A minibinder for Lichenibacterium aldoketomutase

The binder covered a patch of strands and loops on aldoketomutase from Lichenibacterium, where aromatic side chains lay among lysines and acidic loop residues. The binder itself was a helical protein of 80 residues. All structures here were modelled, and every verdict on binding is a prediction from the modelled interface, not a measurement.

Target sequence: MAKPVHSMIRVRDEKRSTDYYARAFGLEQAEKFDFDGFALIYLRHPSSPFELELTVNKDQAKPYDLGDGYGHLAVVVDDVDAEHARFEREGFPATAPKDFKHEGRTLARFFFATDPDGYKIEVIQKGGRFG

Starting binder sequence: GDALEDRIQDLAEFLRGELSRKDFIDFVEIFLFVVKGLSAREADRIAAELSAMSDDDLLDHAVSFDPGLRRELDAWRASQ

Structure prediction before any mutation:
Amino acid sequence: MAKPVHSMIRVRDEKRSTDYYARAFGLEQAEKFDFDGFALIYLRHPSSPFELELTVNKDQAKPYDLGDGYGHLAVVVDDVDAEHARFEREGFPATAPKDFKHEGRTLARFFFATDPDGYKIEVIQKGGRFG
Amino acid sequence: GDALEDRIQDLAEFLRGELSRKDFIDFVEIFLFVVKGLSAREADRIAAELSAMSDDDLLDHAVSFDPGLRRELDAWRASQ
């Protein structure tokens, strides 16, 4: 039986990304492995064992090409409208909150955040289909 | 279906001044990468293009993805 444990993204700047995920999402650094030429950093919310893995290549000069196939990480929050208002106050890029509907019923209320490297994070109202 | 109805509602709210230009463009971007399956990069590029347009050009471009939206926009313009 497979158990998901992390998903990985490549980021250009360790401090910029760790500061962003801490401030925006409360993800704490669980561990860092520092190698010659790159580092692996694991970020976790205290309420979940799942981790976001940051791969930091120390010589990456250009922004990463995120490609056509990448999707997004999704998180749930207690109050999505309050979180969006906080994102606006702190200057974190985000889309406006919107209802996701299927057959006339609202499945979720959400917005998308954009991290410093251009990765999308779906921020979803707790209490629906997604938690 | 639900996706078209959602787009029609966004358009109507924008035309009534109940949805800001930025929020309308955000919702177009969400539609493009969530529903149409464009990459986040392509959806971001289109959102940036829309942000640079006049309101008339923005409307024409945003409805170009769906004939039902074009009909709604045309009807609204005719009623002005």

In the starting design, the binder's second helix ran across the patch. Its Phe27 lay against target Ala96 and Lys98, its Ile30 against Thr95, Phe110 and Phe112, and its Phe33 and Val34 against Phe112. Salt bridges flanked this core, from binder Asp6 and Asp10 to target Lys98, and from binder Glu29 and Asp44 to target Lys120. Each candidate was made from the best design so far and compared with it; substitutions always refer to the binder.

The first candidate, F27I/E29V/D44L, ranked worse. It took the aromatic ring away from target Ala96 and Lys98 and replaced both acidic partners of Lys120 with aliphatic groups. The model could not place it confidently, so the cause was unresolved.

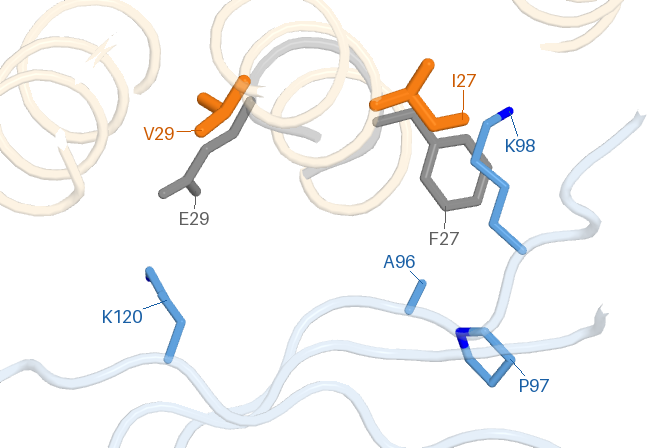
F27I and E29V laid onto the earlier pose near target Ala96, Lys98 and Lys120, with old side chains gray, new ones orange and target residues blue. In every panel, a dashed line is a polar contact in that particular model; only those that persist from model to model count as bonds in the text.

L15R/F27A/W76Y was also predicted to bind worse, with an uncertain pose. Binder Leu15 and Trp76 had made no lasting target contact, whereas alanine at 27 removed most of a contacting side chain. That loss was a plausible cause, though the other substitutions could have disturbed the fold.

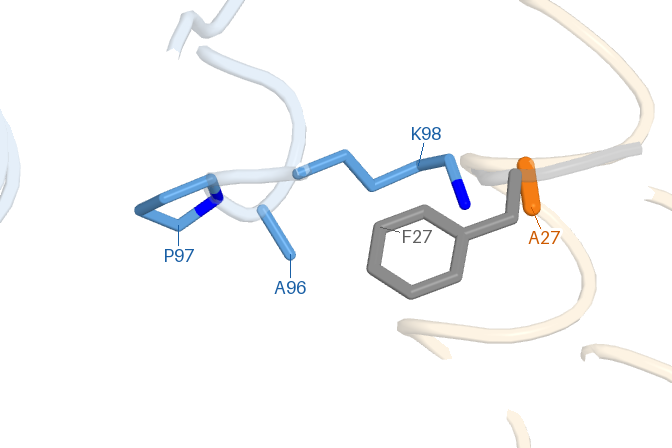
F27A beside target Ala96, Pro97 and Lys98.

I30K/F33I/D44T ranked lower. It put a charge where binder Ile30 had met the target's phenylalanines, shrank another partner of Phe112 and removed an acid from Lys120. Burying lysine is usually costly, but no reliable pose emerged to show this.

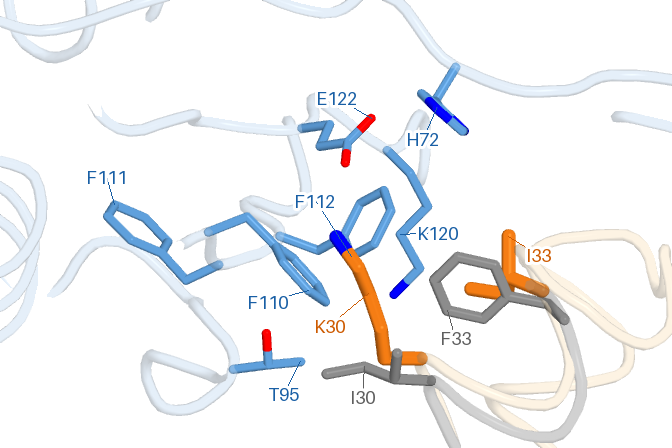
I30K and F33I laid onto the earlier pose near target Phe110, Phe112 and Lys120.

Q9A/D26N/F27W was inferior by the score and had no dependable placement. Binder Gln9 had only grazed target Lys101, but Asp26 had touched Thr95 and hydrogen-bonded to the Ala96 backbone. Either neutralizing that acid or enlarging the neighbouring ring might have upset the fit.

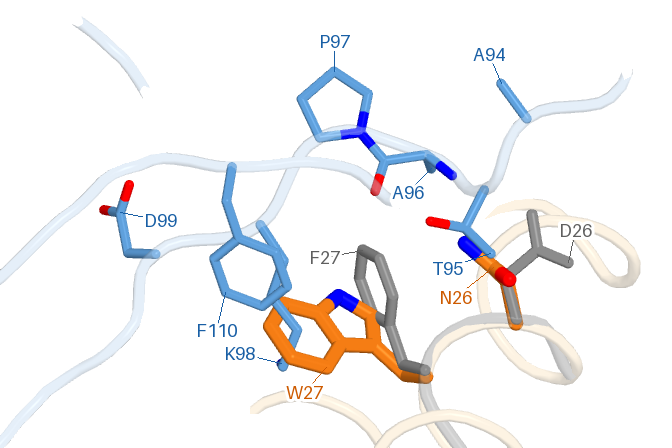
F27W and D26N laid onto the earlier pose near target Thr95, Ala96 and Lys98.

F27I/I30N was predicted to be damaging. It altered two core positions, removing the ring beside target Lys98 and offering a polar amide to Phe110 and Phe112. Its pose was too uncertain to apportion the blame.

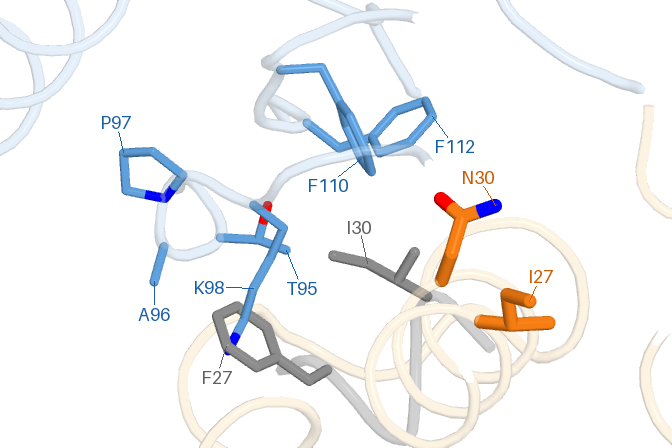
I30N and F27I near target Ala96, Lys98, Phe110 and Phe112.

I30T alone was predicted to be tolerated, ranking about level, and was not kept. Threonine retains isoleucine's branched shape and may have preserved some contact with target Thr95 and the phenylalanines, although its placement remained doubtful.

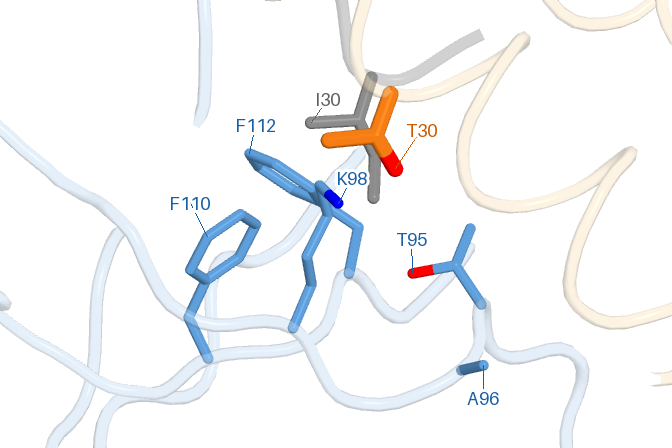
I30T near target Thr95, Phe110 and Phe112.

With F27Q, the design ranked worse. Although no convincing pose was found, this isolated substitution suggested that a flexible amide could not replace the flat ring against target Ala96 and Lys98.

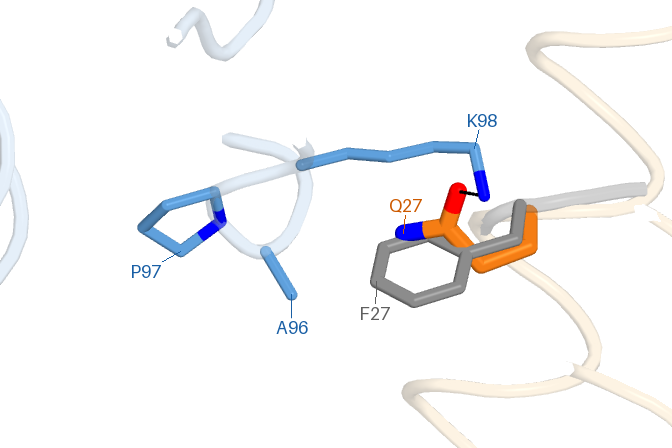
F27Q beside target Ala96, Pro97 and Lys98.

D44R was predicted to weaken binding. It put a positive charge where binder Asp44 had paired with target Lys120. Repulsion was the natural inference, though the model offered no trustworthy geometry.

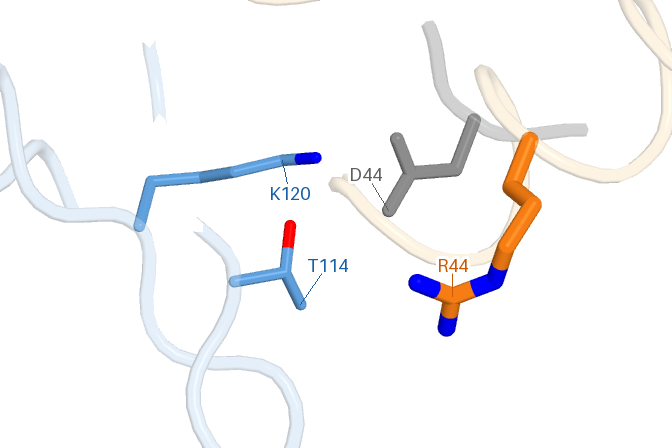
D44R near target Thr114 and Lys120.

I30H/S39H/R41K ranked lower, again without a settled pose. Binder Ile30 had been in the nonpolar core, Ser39 had touched target Asp68, and Arg41 had only brushed Asp65. Either histidine might have fitted poorly, but the effects could not be separated.

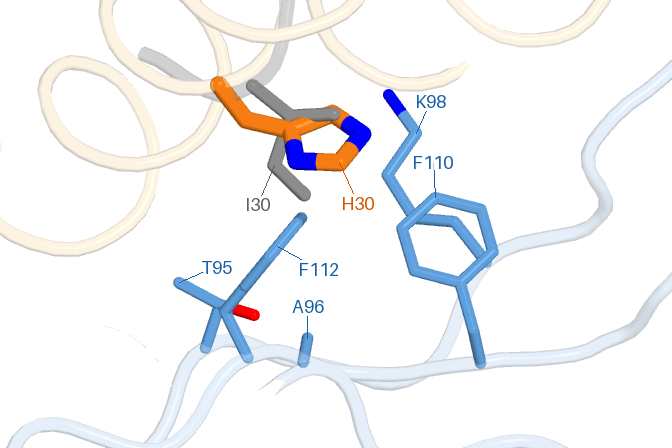
I30H near target Thr95, Phe110 and Phe112.

D6S/E29K/D44Y was predicted to bind worse. It removed an acidic partner of target Lys98 and both partners of Lys120, turning one of them positive. Poorer charge matching was likely, although the new contacts could not be established.

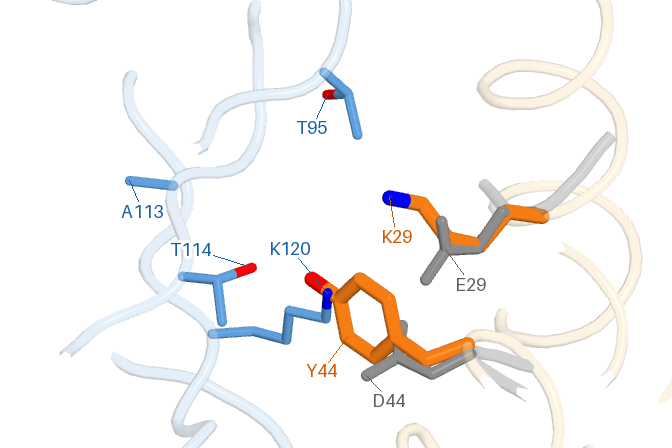
D44Y and E29K laid onto the earlier pose near target Thr95 and Lys120.

F27Y/F33I ranked better and became the best design so far. Binder Tyr27 kept the contacts with target Ala96 and Lys98, reached Pro97 and hydrogen-bonded to its backbone. Ile33 stayed against Phe112 and also met Lys120, while binder Ile30 gained contact with Lys98 and Val34 with Phe100. Keeping the ring while adding a hydrogen-bond donor was an attractive explanation, but neither substitution was tested alone.

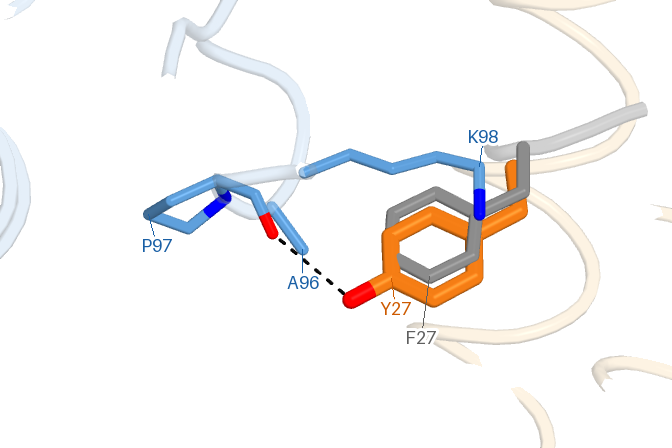
F27Y beside target Ala96, Pro97 and Lys98.

D2E/V34Q/D44E ranked far worse, and its pose was unreliable. Binder Asp2 had lain against target His102 and hydrogen-bonded to the Glu103 backbone, Val34 had touched Phe100 and Phe112, and Asp44 had paired with Lys120. Both acids kept their charge, so their extra length or the polar glutamine among the rings could have been responsible.

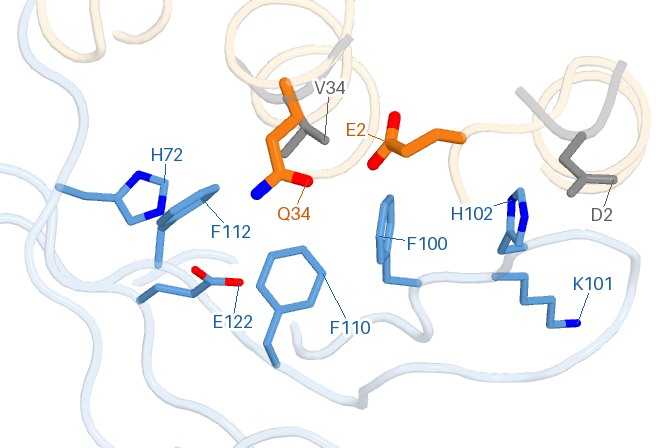
D2E and V34Q laid onto the earlier pose near target Phe100, His102 and Phe112.

D6S/K22A was likewise far inferior by the score. Binder Lys22 had hardly reached target Ala94, whereas Asp6 had formed a salt bridge with Lys98. The missing acid was the likelier cause, but neither a firm pose nor a single substitution confirmed it.

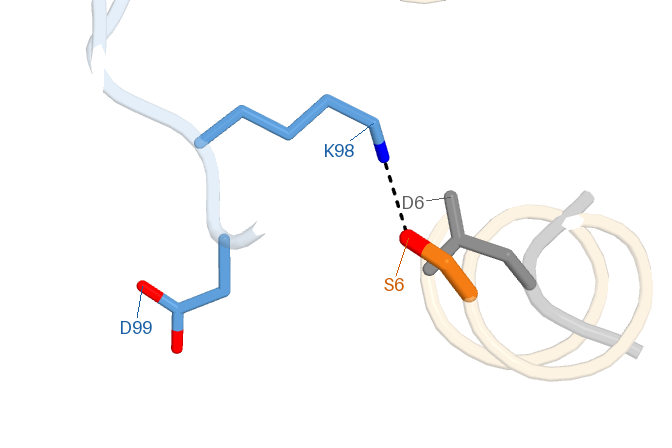
D6S near target Lys98 and Asp99.

E29W was predicted to bind far better and was carried forward. Binder Glu29 had formed a salt bridge with target Lys120; the indole instead lay against Thr95, Phe112 and Lys120. Binder Ile30 lost contact with Thr95, and Ile33 and Val34 with Phe112, while Arg41 gained contact with Gly67. One broad ring apparently covered this surface more effectively than the smaller side chains had, with Asp44 still available to balance the lysine's charge.

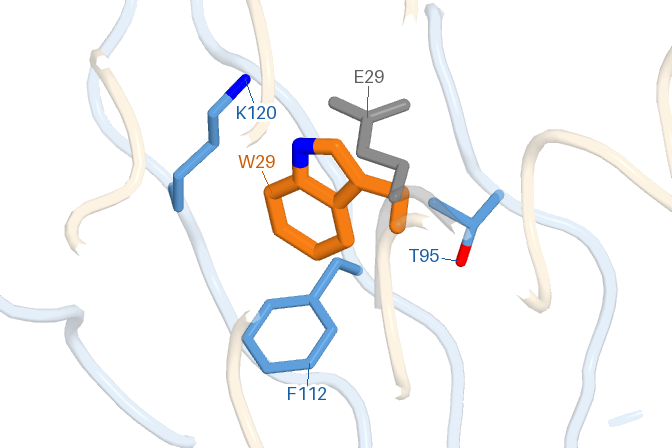
E29W near target Thr95, Phe112 and Lys120.

W29E/I30T ranked far lower. The salt bridge to target Lys120 returned, as did the contacts of binder Ile33 and Val34 with Phe112, and Val34 also reached Phe110. However, Thr30 kept Phe110 but lost Lys98, and binder Tyr27 no longer rested against Pro97. Given the preceding result, removing the indole probably explained much of the drop.

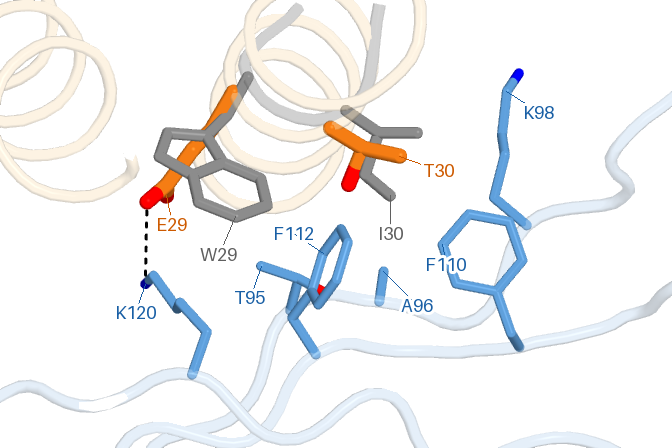
I30T and W29E near target Thr95, Lys98, Phe110, Phe112 and Lys120.

I33Y/E42K/H61F was predicted to be advantageous and became the best design so far. None of the replaced residues had been in steady contact with the target. Tyr33 now lay against target His72 and Phe112 and hydrogen-bonded to His72, Lys42 formed a salt bridge with Asp68, and Phe61 stayed out of the interface. Binder Ser39 and Arg41 also made polar bonds to Asp68, and Val34 regained Phe112, although Tyr27 lost its close fit against Pro97. Both the longer reach at 33 and the positive charge facing an acidic loop could have helped.

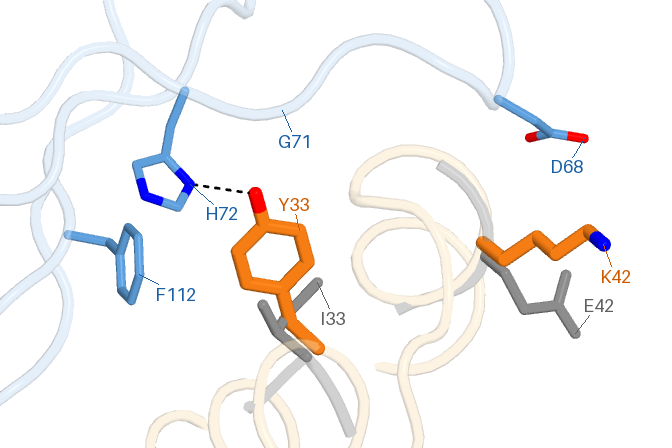
I33Y and E42K near target Asp68, His72 and Phe112.

Y27H was predicted to bind far worse. Tyrosine had lain against target Ala96 and Lys98 and bonded to the Pro97 backbone. The binder now took a different pose, with histidine against Phe100 and Lys101 and bonded to the Lys101 backbone. The shorter, more polar ring seemingly could not hold the earlier arrangement.

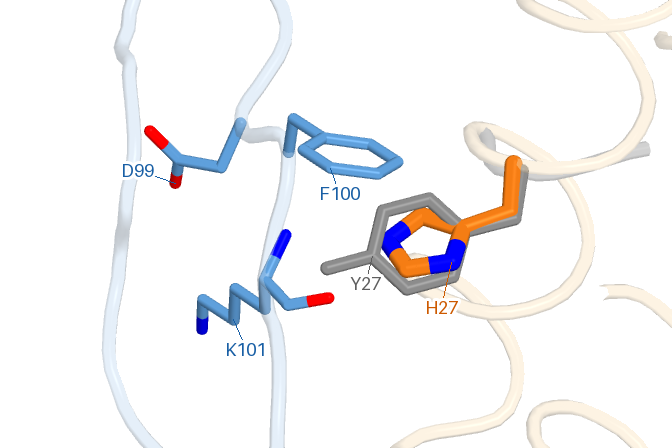
Y27H with the old binder laid onto the new pose, near target Asp99, Phe100 and Lys101.

K22M/R41L ranked worse. By this stage binder Lys22 hydrogen-bonded to the backbone of target Ala94, and Arg41 formed salt bridges with Asp65 and Asp68. Methionine made no stable contact, leucine only skimmed Gly67, and binder Val34 lost Phe100. These exposed positions appeared to need polar groups, though their separate contributions were unknown.

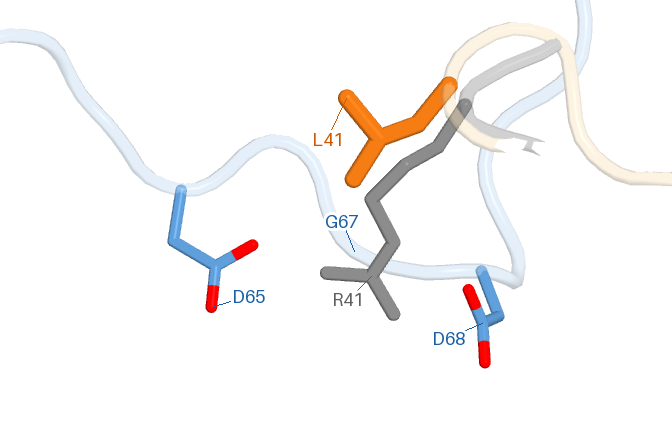
R41L near target Asp65, Gly67 and Asp68.

The best design overall was therefore the one produced by I33Y/E42K/H61F. Relative to the start it carried F27Y/E29W/F33Y/E42K/H61F, and it ranked far better, with a confidently predicted interface.

Final binder sequence: GDALEDRIQDLAEFLRGELSRKDFIDYVWIFLYVVKGLSARKADRIAAELSAMSDDDLLDFAVSFDPGLRRELDAWRASQ

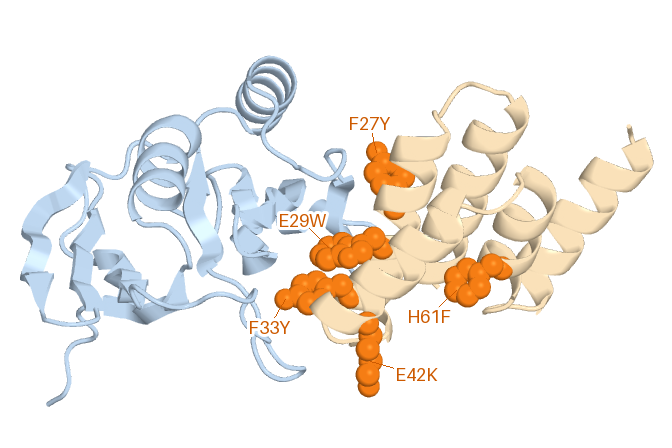
The final complex, with the target pale blue, the binder pale orange and side chains that differ from the start as orange spheres.

For this target, the predictions favored an aromatic face on the binder's second helix. The clearest preference was for tryptophan at 29, spanning target Thr95, Phe112 and Lys120. Position 27 suited a six-membered ring, with tyrosine also reaching the Pro97 backbone, and tyrosine at 33 extended the interface to His72. Branched nonpolar residues at 30 and 34 filled in against Phe110, Phe100 and Phe112.

Around that core, the predictions favored complementary charges: binder aspartates at 6 and 10 for target Lys98 and at 44 for Lys120, and basic residues at 41 and 42 for the loop bearing Asp65 and Asp68. Binder Asp2, Lys22 and Asp26 supplied hydrogen bonds to the target backbone. The substitutions most clearly disfavored were glutamine or histidine at 27 and arginine at 44. Larger polar residues at 30 or 34, and removal of the charges at 6 or 41, also looked best avoided, though that evidence came only from combined substitutions.